A proline near the start of a helix marks the site considered here, beside a patch of methionine, valine and phenylalanine side chains. It belongs to the putative regulatory protein JST12_15005 from Armatimonadota, and the binder is a nanobody. All structures and binding effects described here are computed, not measured in a laboratory.

Target sequence: MSPILNVGFNNYVVTDKVVALVSSESAPMRRMVQILRKEGKVIDATQGRRTRSVLFTSGDGIVLSAISQETLAKRLTGGDNTVGESEEDEE

Starting nanobody: QVQLQESGGGLVQPGGSLRLSCIASGRTSSIILVGWFRQVPGKERTFVSGIIWANGNTYYVNSVKGRFTISRDRAKNTVYLQMNSLKPEDTAVYYCAADTTGDDEGYWGQGTQVTVSS

Predicted starting complex, target first:
Amino acid sequence: MSPILNVGFNNYVVTDKVVALVSSESAPMRRMVQILRKEGKVIDATQGRRTRSVLFTSGDGIVLSAISQETLAKRLTGGDNTVGESEEDEE
Amino acid sequence: QVQLQESGGGLVQPGGSLRLSCIASGRTSSIILVGWFRQVPGKERTFVSGIIWANGNTYYVNSVKGRFTISRDRAKNTVYLQMNSLKPEDTAVYYCAADTTGDDEGYWGQGTQVTVSS
């Protein structure tokens, strides 16, 4: 398992700091992201694309990715972390 | 489906404490994240604190950090918010919300009123 996780656009998260990986679609999730962004607790790895995943870290910050939680979960569980075609833009 | 029921709200003096509870029922095994949100009239609901169901990792907004503590009891399917050093600006309706696997909507309770008044 790679010590780093590719979360899109050549952004990486240290794998063992990922606590949870959740879809960004729910209203509670969207409202939480809104306030945490205003507090400077968001690392936005989407490059302005639609957020598909929220990664919770062991600190008090979160990471936003345009890559689906399914794809990121496969990378975490030992799938191909180097799949090139989805690294920059999932849509 | 998941149902959420809040309790523990009430009227307290500034500096006082309250403990909110959120009991989950239904398909509780699908829960990933439980959070507390609050709403004052005329404004949208805003996040207060959250906890990751499986491992207990917690998150807080700056205005409550150090004063509020979120915790959970997985055996009772219950999440708590211990609110200490309460201030008038903490007055709001507090909602419990859950994010679950495979559901885009999330789930909300009906809310419990907290009033901090001299």

Residues are numbered sequentially along each chain, not by an antibody scheme. At the start, the binder's Phe37, Ala97 and Trp108 rest against that proline, Pro28, while its Glu44 and Lys65 form salt bridges with target Arg31 and Asp60, respectively.

Problem: Binder Asp99, in CDR3, hydrogen-bonds to target Ser26. How would binding shift with D99V?

Solution: It would probably strengthen, and this becomes the best design so far. Valine trades the hydrogen bond for packing against target Pro28 and Met29, and binder Tyr59 reaches target Met32. These nonpolar neighbours likely suit a hydrocarbon better than a charge.

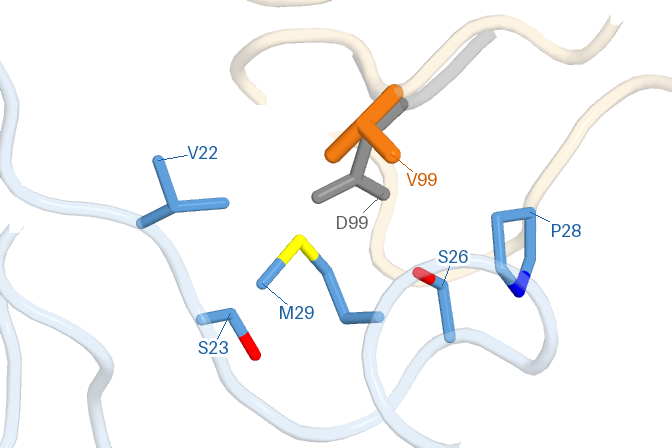
D99V near target Ser26, Pro28 and Met29, with the old side chain gray, the new one orange and target residues blue. Only one of the repeated predictions is pictured each time, with dashes for its possible hydrogen bonds; the text counts only contacts that most of the models share.

Problem: Binder Val99 now lies against target Pro28 and Met29. Would ordering V99A give me a better binder?

Solution: No, a worse one is predicted, so valine stays. Alanine keeps target Met29 but loses Pro28, and binder Tyr59 leaves target Met32. A methyl group seems too small for the space.

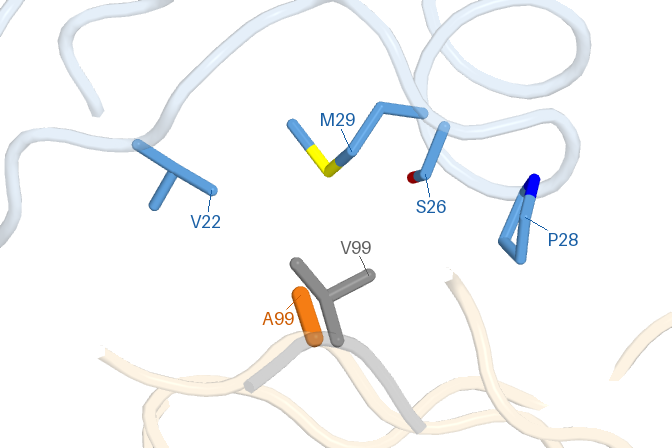
V99A beside target Pro28 and Met29.

Problem: Binder Glu105, in CDR3, only grazes target Ser26. Does the E105D variant bind less well than the best design so far?

Solution: No, about as well in the prediction, and it is not adopted. Aspartate gains a hydrogen bond to the target's Ala27 backbone and a salt bridge with its Arg30. However, binder Asp104 lets go of target Ser23, Glu25 and Ser26, so gains and losses may cancel.

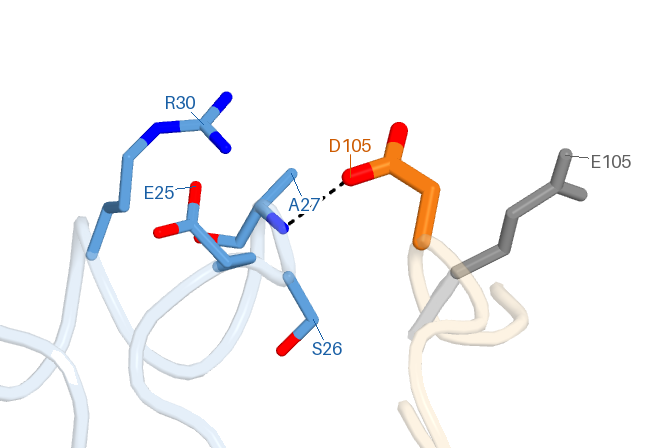
E105D with target Ser26, Ala27 and Arg30.

Problem: Binder Asn57, in CDR2, touches target Val19, and binder Val99 touches target Pro28 and Met29. Might N57S with V99D be expected to bind more poorly?

Solution: Yes, far poorer binding is expected, and both are dropped. Serine hardly reaches target Val19, while aspartate exchanges packing for hydrogen bonds to target Ser24 and Ser26. Reversing the first step probably explains some of the loss, but serine's share is unknown.

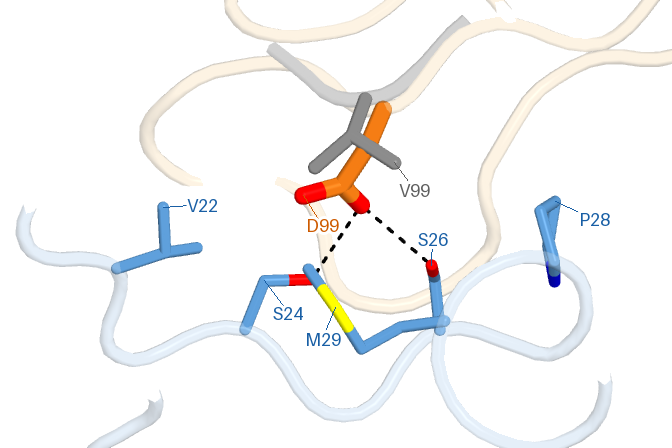
V99D among target Ser24, Ser26, Pro28 and Met29.

Problem: Binder Tyr59, in CDR2, contacts target Met32, Phe56 and Asp60 and hydrogen-bonds to the target's Thr57 backbone. How would binding shift with Y59V plus V99I, at the position facing target Pro28 and Met29?

Solution: It would likely weaken greatly, so neither is kept. Binder Val59 contacts target Leu36 in place of all tyrosine's partners, whereas binder Ile99 keeps its contacts and adds target Val22. Losing tyrosine looks the likelier cause, though neither substitution is tested alone.

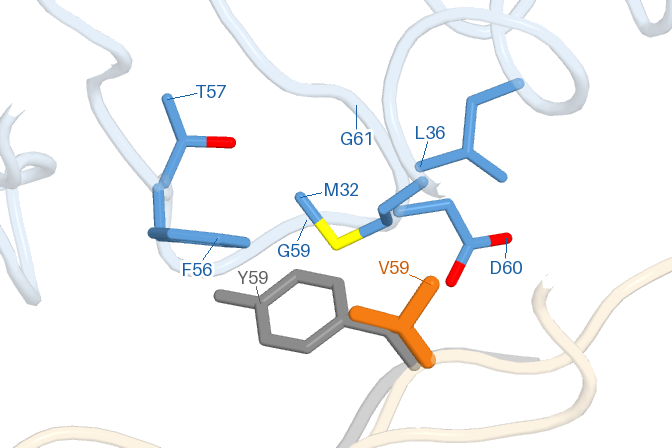
Y59V with target Met32, Leu36, Phe56, Thr57 and Asp60.

Problem: Binder Tyr59 has those same partners, and binder Gly106, in CDR3, skims target Ser26 and Pro28. Would ordering Y59R with G106N give me a better binder?

Solution: No, the prediction is far worse, and both are discarded. The variant cannot be placed reliably on the target, so contacts cannot explain the result.

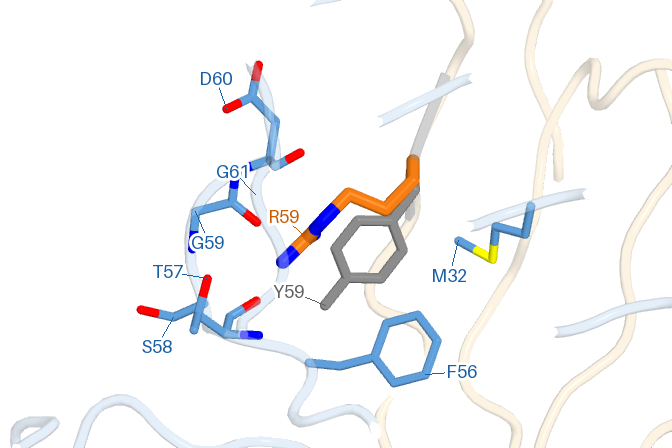
Y59R, with the variant laid onto the earlier design's pose, near target Met32, Phe56, Thr57 and Asp60.

Problem: Binder Ala54, in CDR2, makes no lasting contact with the target. Does the A54G variant bind less well?

Solution: No, it is modelled to bind about as well, and alanine stays. Glycine has no steady partner either, suggesting that the methyl group contributes little.

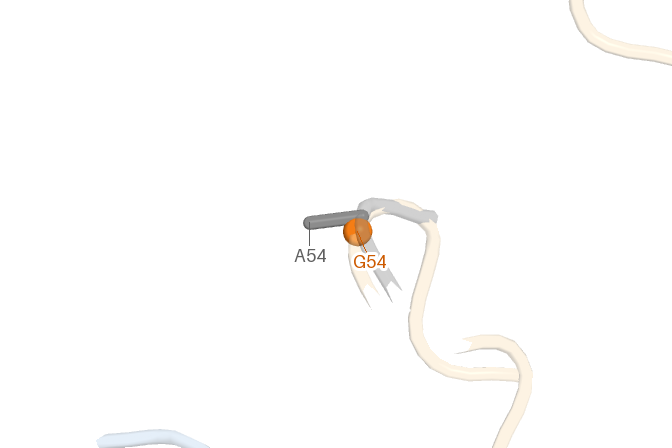
A54G, with no target residue close enough to draw.

Problem: Binder Ile32, in CDR1, leans on target Val22. Might I32L be expected to bind more poorly?

Solution: No, similar binding is expected, and isoleucine remains. Leucine meets the same valine, and binder Asn57 gains a hydrogen bond to the target's Thr57 backbone. These equally sized nonpolar side chains appear interchangeable here.

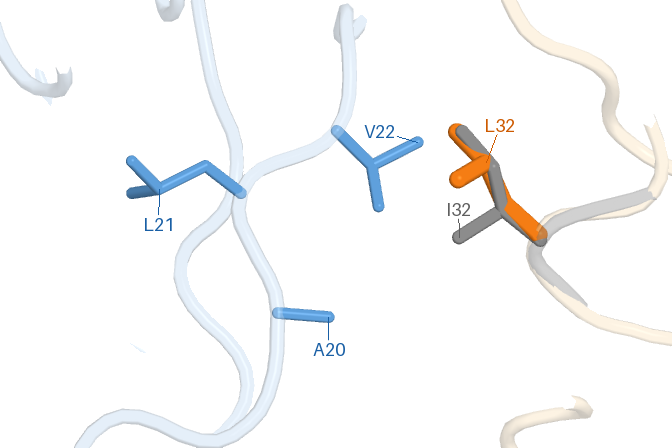
I32L beside target Ala20, Leu21 and Val22.

Problem: Binder Val99 sits against target Pro28 and Met29. How would binding shift with V99F?

Solution: It is predicted to weaken sharply, so valine is retained. Phenylalanine keeps both partners, and binder Asn57 gains a hydrogen bond to the target's Thr57 backbone. Yet binder Phe37, Tyr59 and Ala97 lose target Arg31, Met32 and Pro28, respectively. The ring may wedge the surfaces apart.

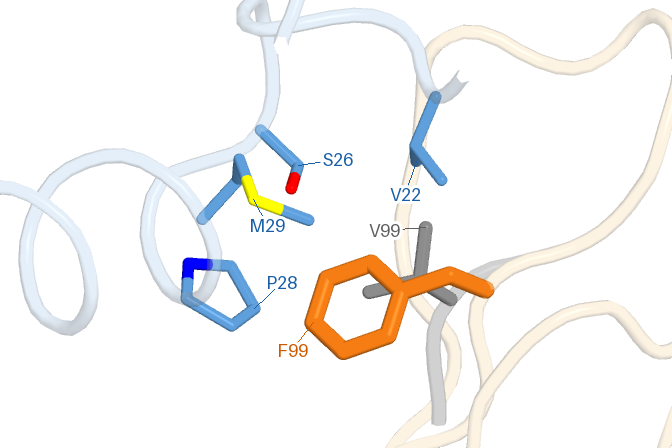
V99F next to target Val22, Pro28 and Met29.

Problem: Binder Asn55, in CDR2, brushes target Val19, and binder Glu105 brushes target Ser26. Would ordering N55T with E105D give me a better binder?

Solution: Yes, a better one is predicted, and both substitutions are carried forward. Threonine still only grazes target Val19, aspartate lightly touches target Ser26, Ala27 and Pro28, and binder Asp104 leaves target Glu25. These contacts do not explain the gain. Since E105D alone changes little, N55T or the combination is probably responsible.

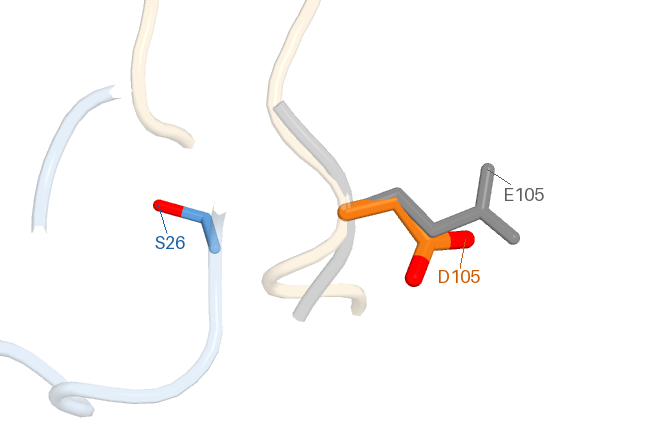
E105D near target Ser26.

Problem: Binder Thr55 scarcely reaches target Val19, and binder Asp104, in CDR3, scarcely reaches target Ser26. Does T55F with D104H bind less well than the best design so far?

Solution: Yes, less well by prediction, so neither stays. Phenylalanine settles against target Val19, while histidine remains at the fringe of target Ser26. The contacts give no clear cause, and either substitution could be responsible.

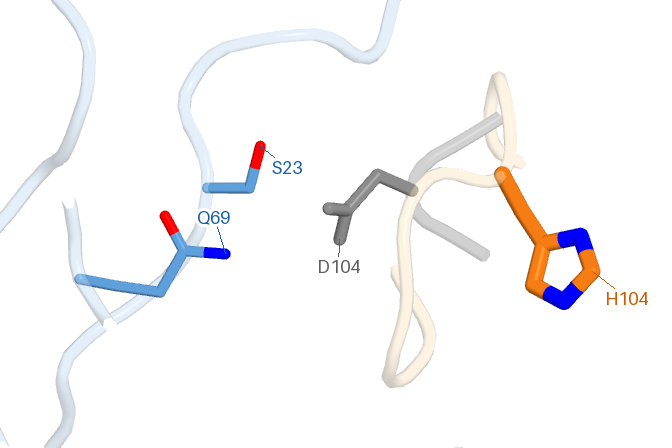
D104H with target Ser23 and Gln69.

Problem: Binder Ala97, in CDR3, rests on target Pro28, and binder Asp104 grazes target Ser26. Might A97I with D104L be expected to bind more poorly?

Solution: Yes, much poorer binding is expected, and the pair is dropped. Isoleucine still meets the proline, and leucine skims target Ser23 and Ser26. Binder Tyr59, Val99 and Trp108 lose target Met32, Pro28 and Ala27, respectively. Crowding by isoleucine is plausible, though this step does not isolate it.

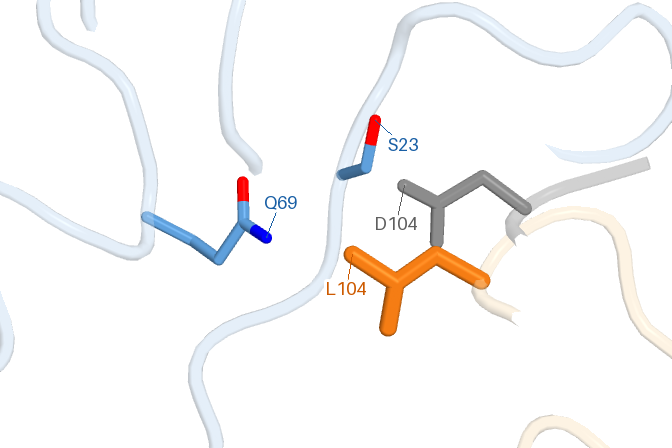
D104L near target Ser23 and Gln69.

Problem: With binder Asp104 still just brushing target Ser26, how would binding shift with D104E?

Solution: It would probably not shift, and aspartate stays. Glutamate's backbone hydrogen-bonds to that of target Ser26. The charge is unchanged, and the extra side-chain length apparently offers little.

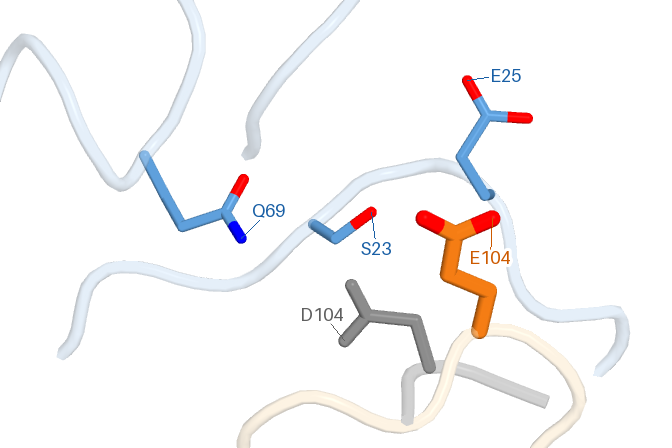
D104E with target Ser23, Glu25 and Gln69.

Problem: Binder Val99 contacts target Pro28 and Met29, and binder Gly106 skims target Ser26 and Pro28. Would ordering V99Y with G106Y give me a better binder?

Solution: No, a far worse one is predicted, and neither is kept. Binder Tyr99 meets target Val22 and hydrogen-bonds to the target's Ser23 backbone, while binder Tyr106 covers target Ser26 and Pro28. Binder Phe37, Tyr59 and Ala97 lose the same contacts as with V99F, again suggesting too much bulk. Binder Lys65 also comes near the like-charged target Lys41.

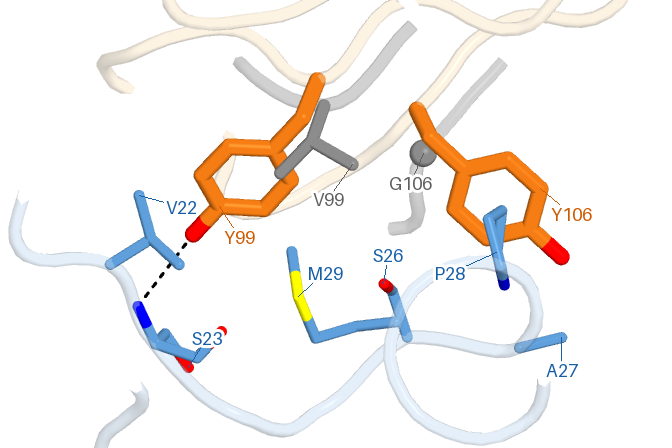
V99Y and G106Y around target Val22, Ser23, Ser26, Pro28 and Met29.

Problem: Binder Asp104 and Gly106 both graze target Ser26, and the glycine also grazes target Pro28. Does D104I with G106N bind less well?

Solution: Yes, modelled binding is weaker, so both are set aside. Isoleucine contacts target Glu25, and asparagine lies against target Ala27 and hydrogen-bonds to its backbone. Binder Val99 loses target Pro28, however, which may outweigh those additions.

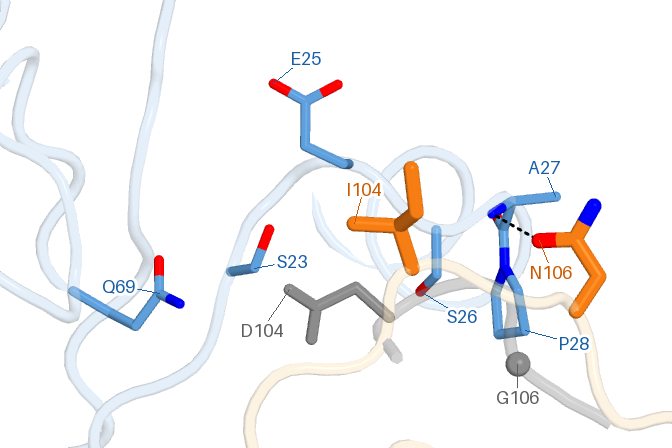
G106N and D104I beside target Glu25, Ser26, Ala27 and Pro28.

Problem: Binder Asp105 lightly touches target Ser26, Ala27 and Pro28. Might D105P be expected to bind more poorly?

Solution: No, binding is expected to be similar, and aspartate remains. The new proline's backbone hydrogen-bonds to that of target Ala27, and binder Asp103 gains a hydrogen bond to target Ser23. A negative charge seems dispensable at this position.

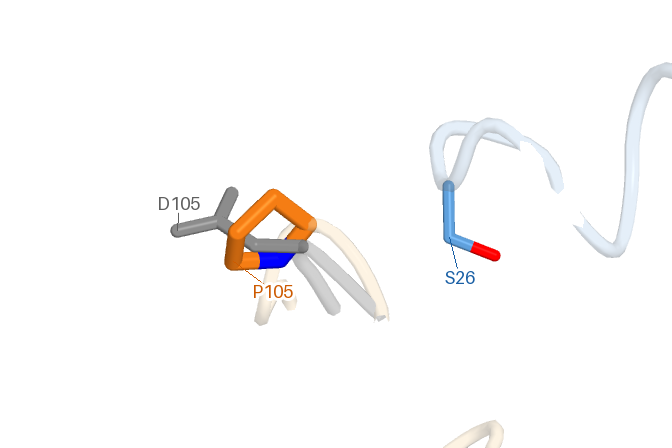
D105P near target Ser26.

Problem: Binder Asp104 sits at the edge of target Ser26, and binder Gly106 at the edge of target Ser26 and Pro28. How would binding shift with D104E and G106R?

Solution: It would likely weaken greatly, and the pair is discarded. Neither new residue holds a steady target contact, and binder Val99 loses target Pro28. Because D104E alone is tolerated, arginine is the likely cause, perhaps by displacing the loop.

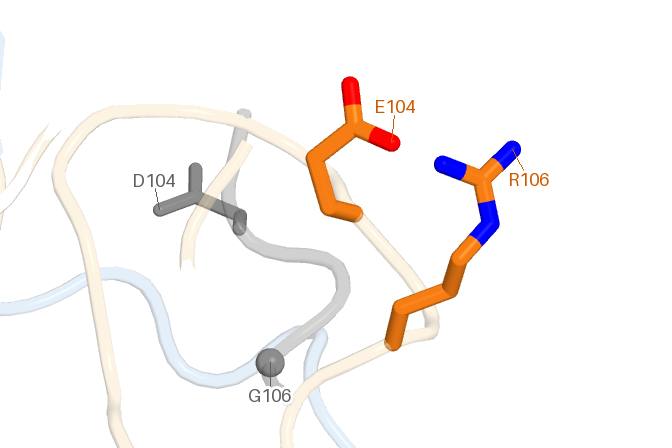
D104E and G106R, with the old binder laid onto the new pose and no target residue close enough to draw.

Problem: Binder Leu33, in CDR1, rests against target Phe56. Would ordering L33F give me a better binder?

Solution: Yes, a better binder is predicted, and it becomes the best design so far. The ring spans target Met29, Met32 and Phe56, although binder Ile32 loses target Val22 and binder Tyr59 loses target Met32. Aromatic rings pack well with methionines and with each other, so phenylalanine probably fills this patch more completely.

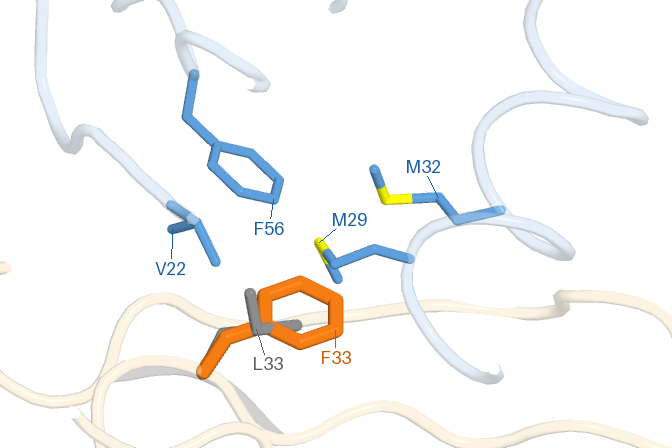
L33F among target Val22, Met29, Met32 and Phe56.

Problem: Binder Ile52, in CDR2, contacts target Val19, Ala20 and Phe56. Does the I52F variant bind less well?

Solution: Yes, far less well in the prediction, so isoleucine stays. The ring touches target Ala20, Val22 and Phe56, but binder Phe33 loses target Met29 and Phe56, binder Phe47 loses target Leu36, and binder Lys65 approaches target Lys41. Binder Tyr59 regains target Met32 and binder Asp105 forms a salt bridge with target Arg30, evidently without compensating. The rings at binder positions 33 and 52 may compete for space.

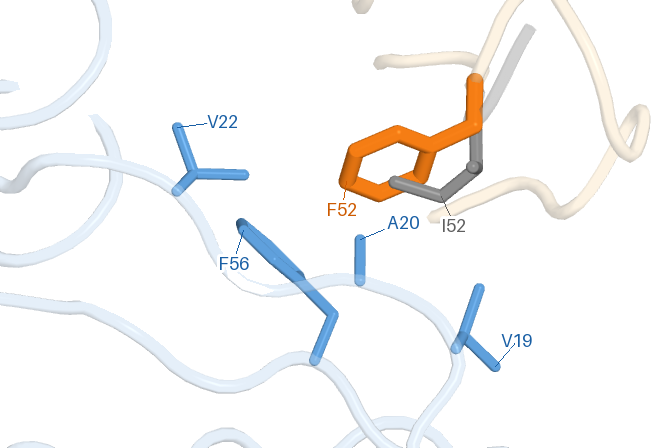
I52F beside target Val19, Ala20, Val22 and Phe56.

The best design overall carries L33F, N55T, D99V and E105D. It is predicted to bind far better than the start, with a confidently modelled interface.

Final sequence: QVQLQESGGGLVQPGGSLRLSCIASGRTSSIIFVGWFRQVPGKERTFVSGIIWATGNTYYVNSVKGRFTISRDRAKNTVYLQMNSLKPEDTAVYYCAAVTTGDDDGYWGQGTQVTVSS

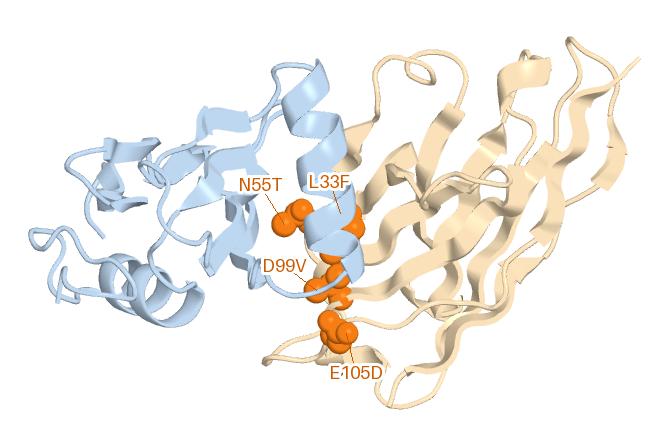
The whole final complex, with the target pale blue, the binder pale orange and side chains that differ from the start as orange spheres.

The predictions favor nonpolar side chains sized to fit around target Pro28, Met29, Met32 and Phe56. On the binder, that means valine at 99, where aspartate, alanine and phenylalanine all fare worse, along with phenylalanine at 33 and isoleucine at 52. Paired substitutions suggest, less directly, keeping binder Tyr59 for its packing and hydrogen bond, and keeping binder Ala97 and Gly106 small. Binder Thr55 and Asp105 are favored together, while the single substitutions tried at 32, 54, 104 and 105 change little.

The framework, never varied here, supplies much of the remaining modelled interface. Binder Phe37 and Trp108 flank target Pro28, and binder Phe47 covers target Met32, Ile35 and Leu36. Binder Glu44 and Lys65 keep their salt bridges, and binder Asn62 hydrogen-bonds to target Glu39 and Lys41.

Above all, the predictions argue against adding bulk around target Pro28, putting a ring at binder position 52 alongside Phe33, or trading central packing for extra contacts at the rim.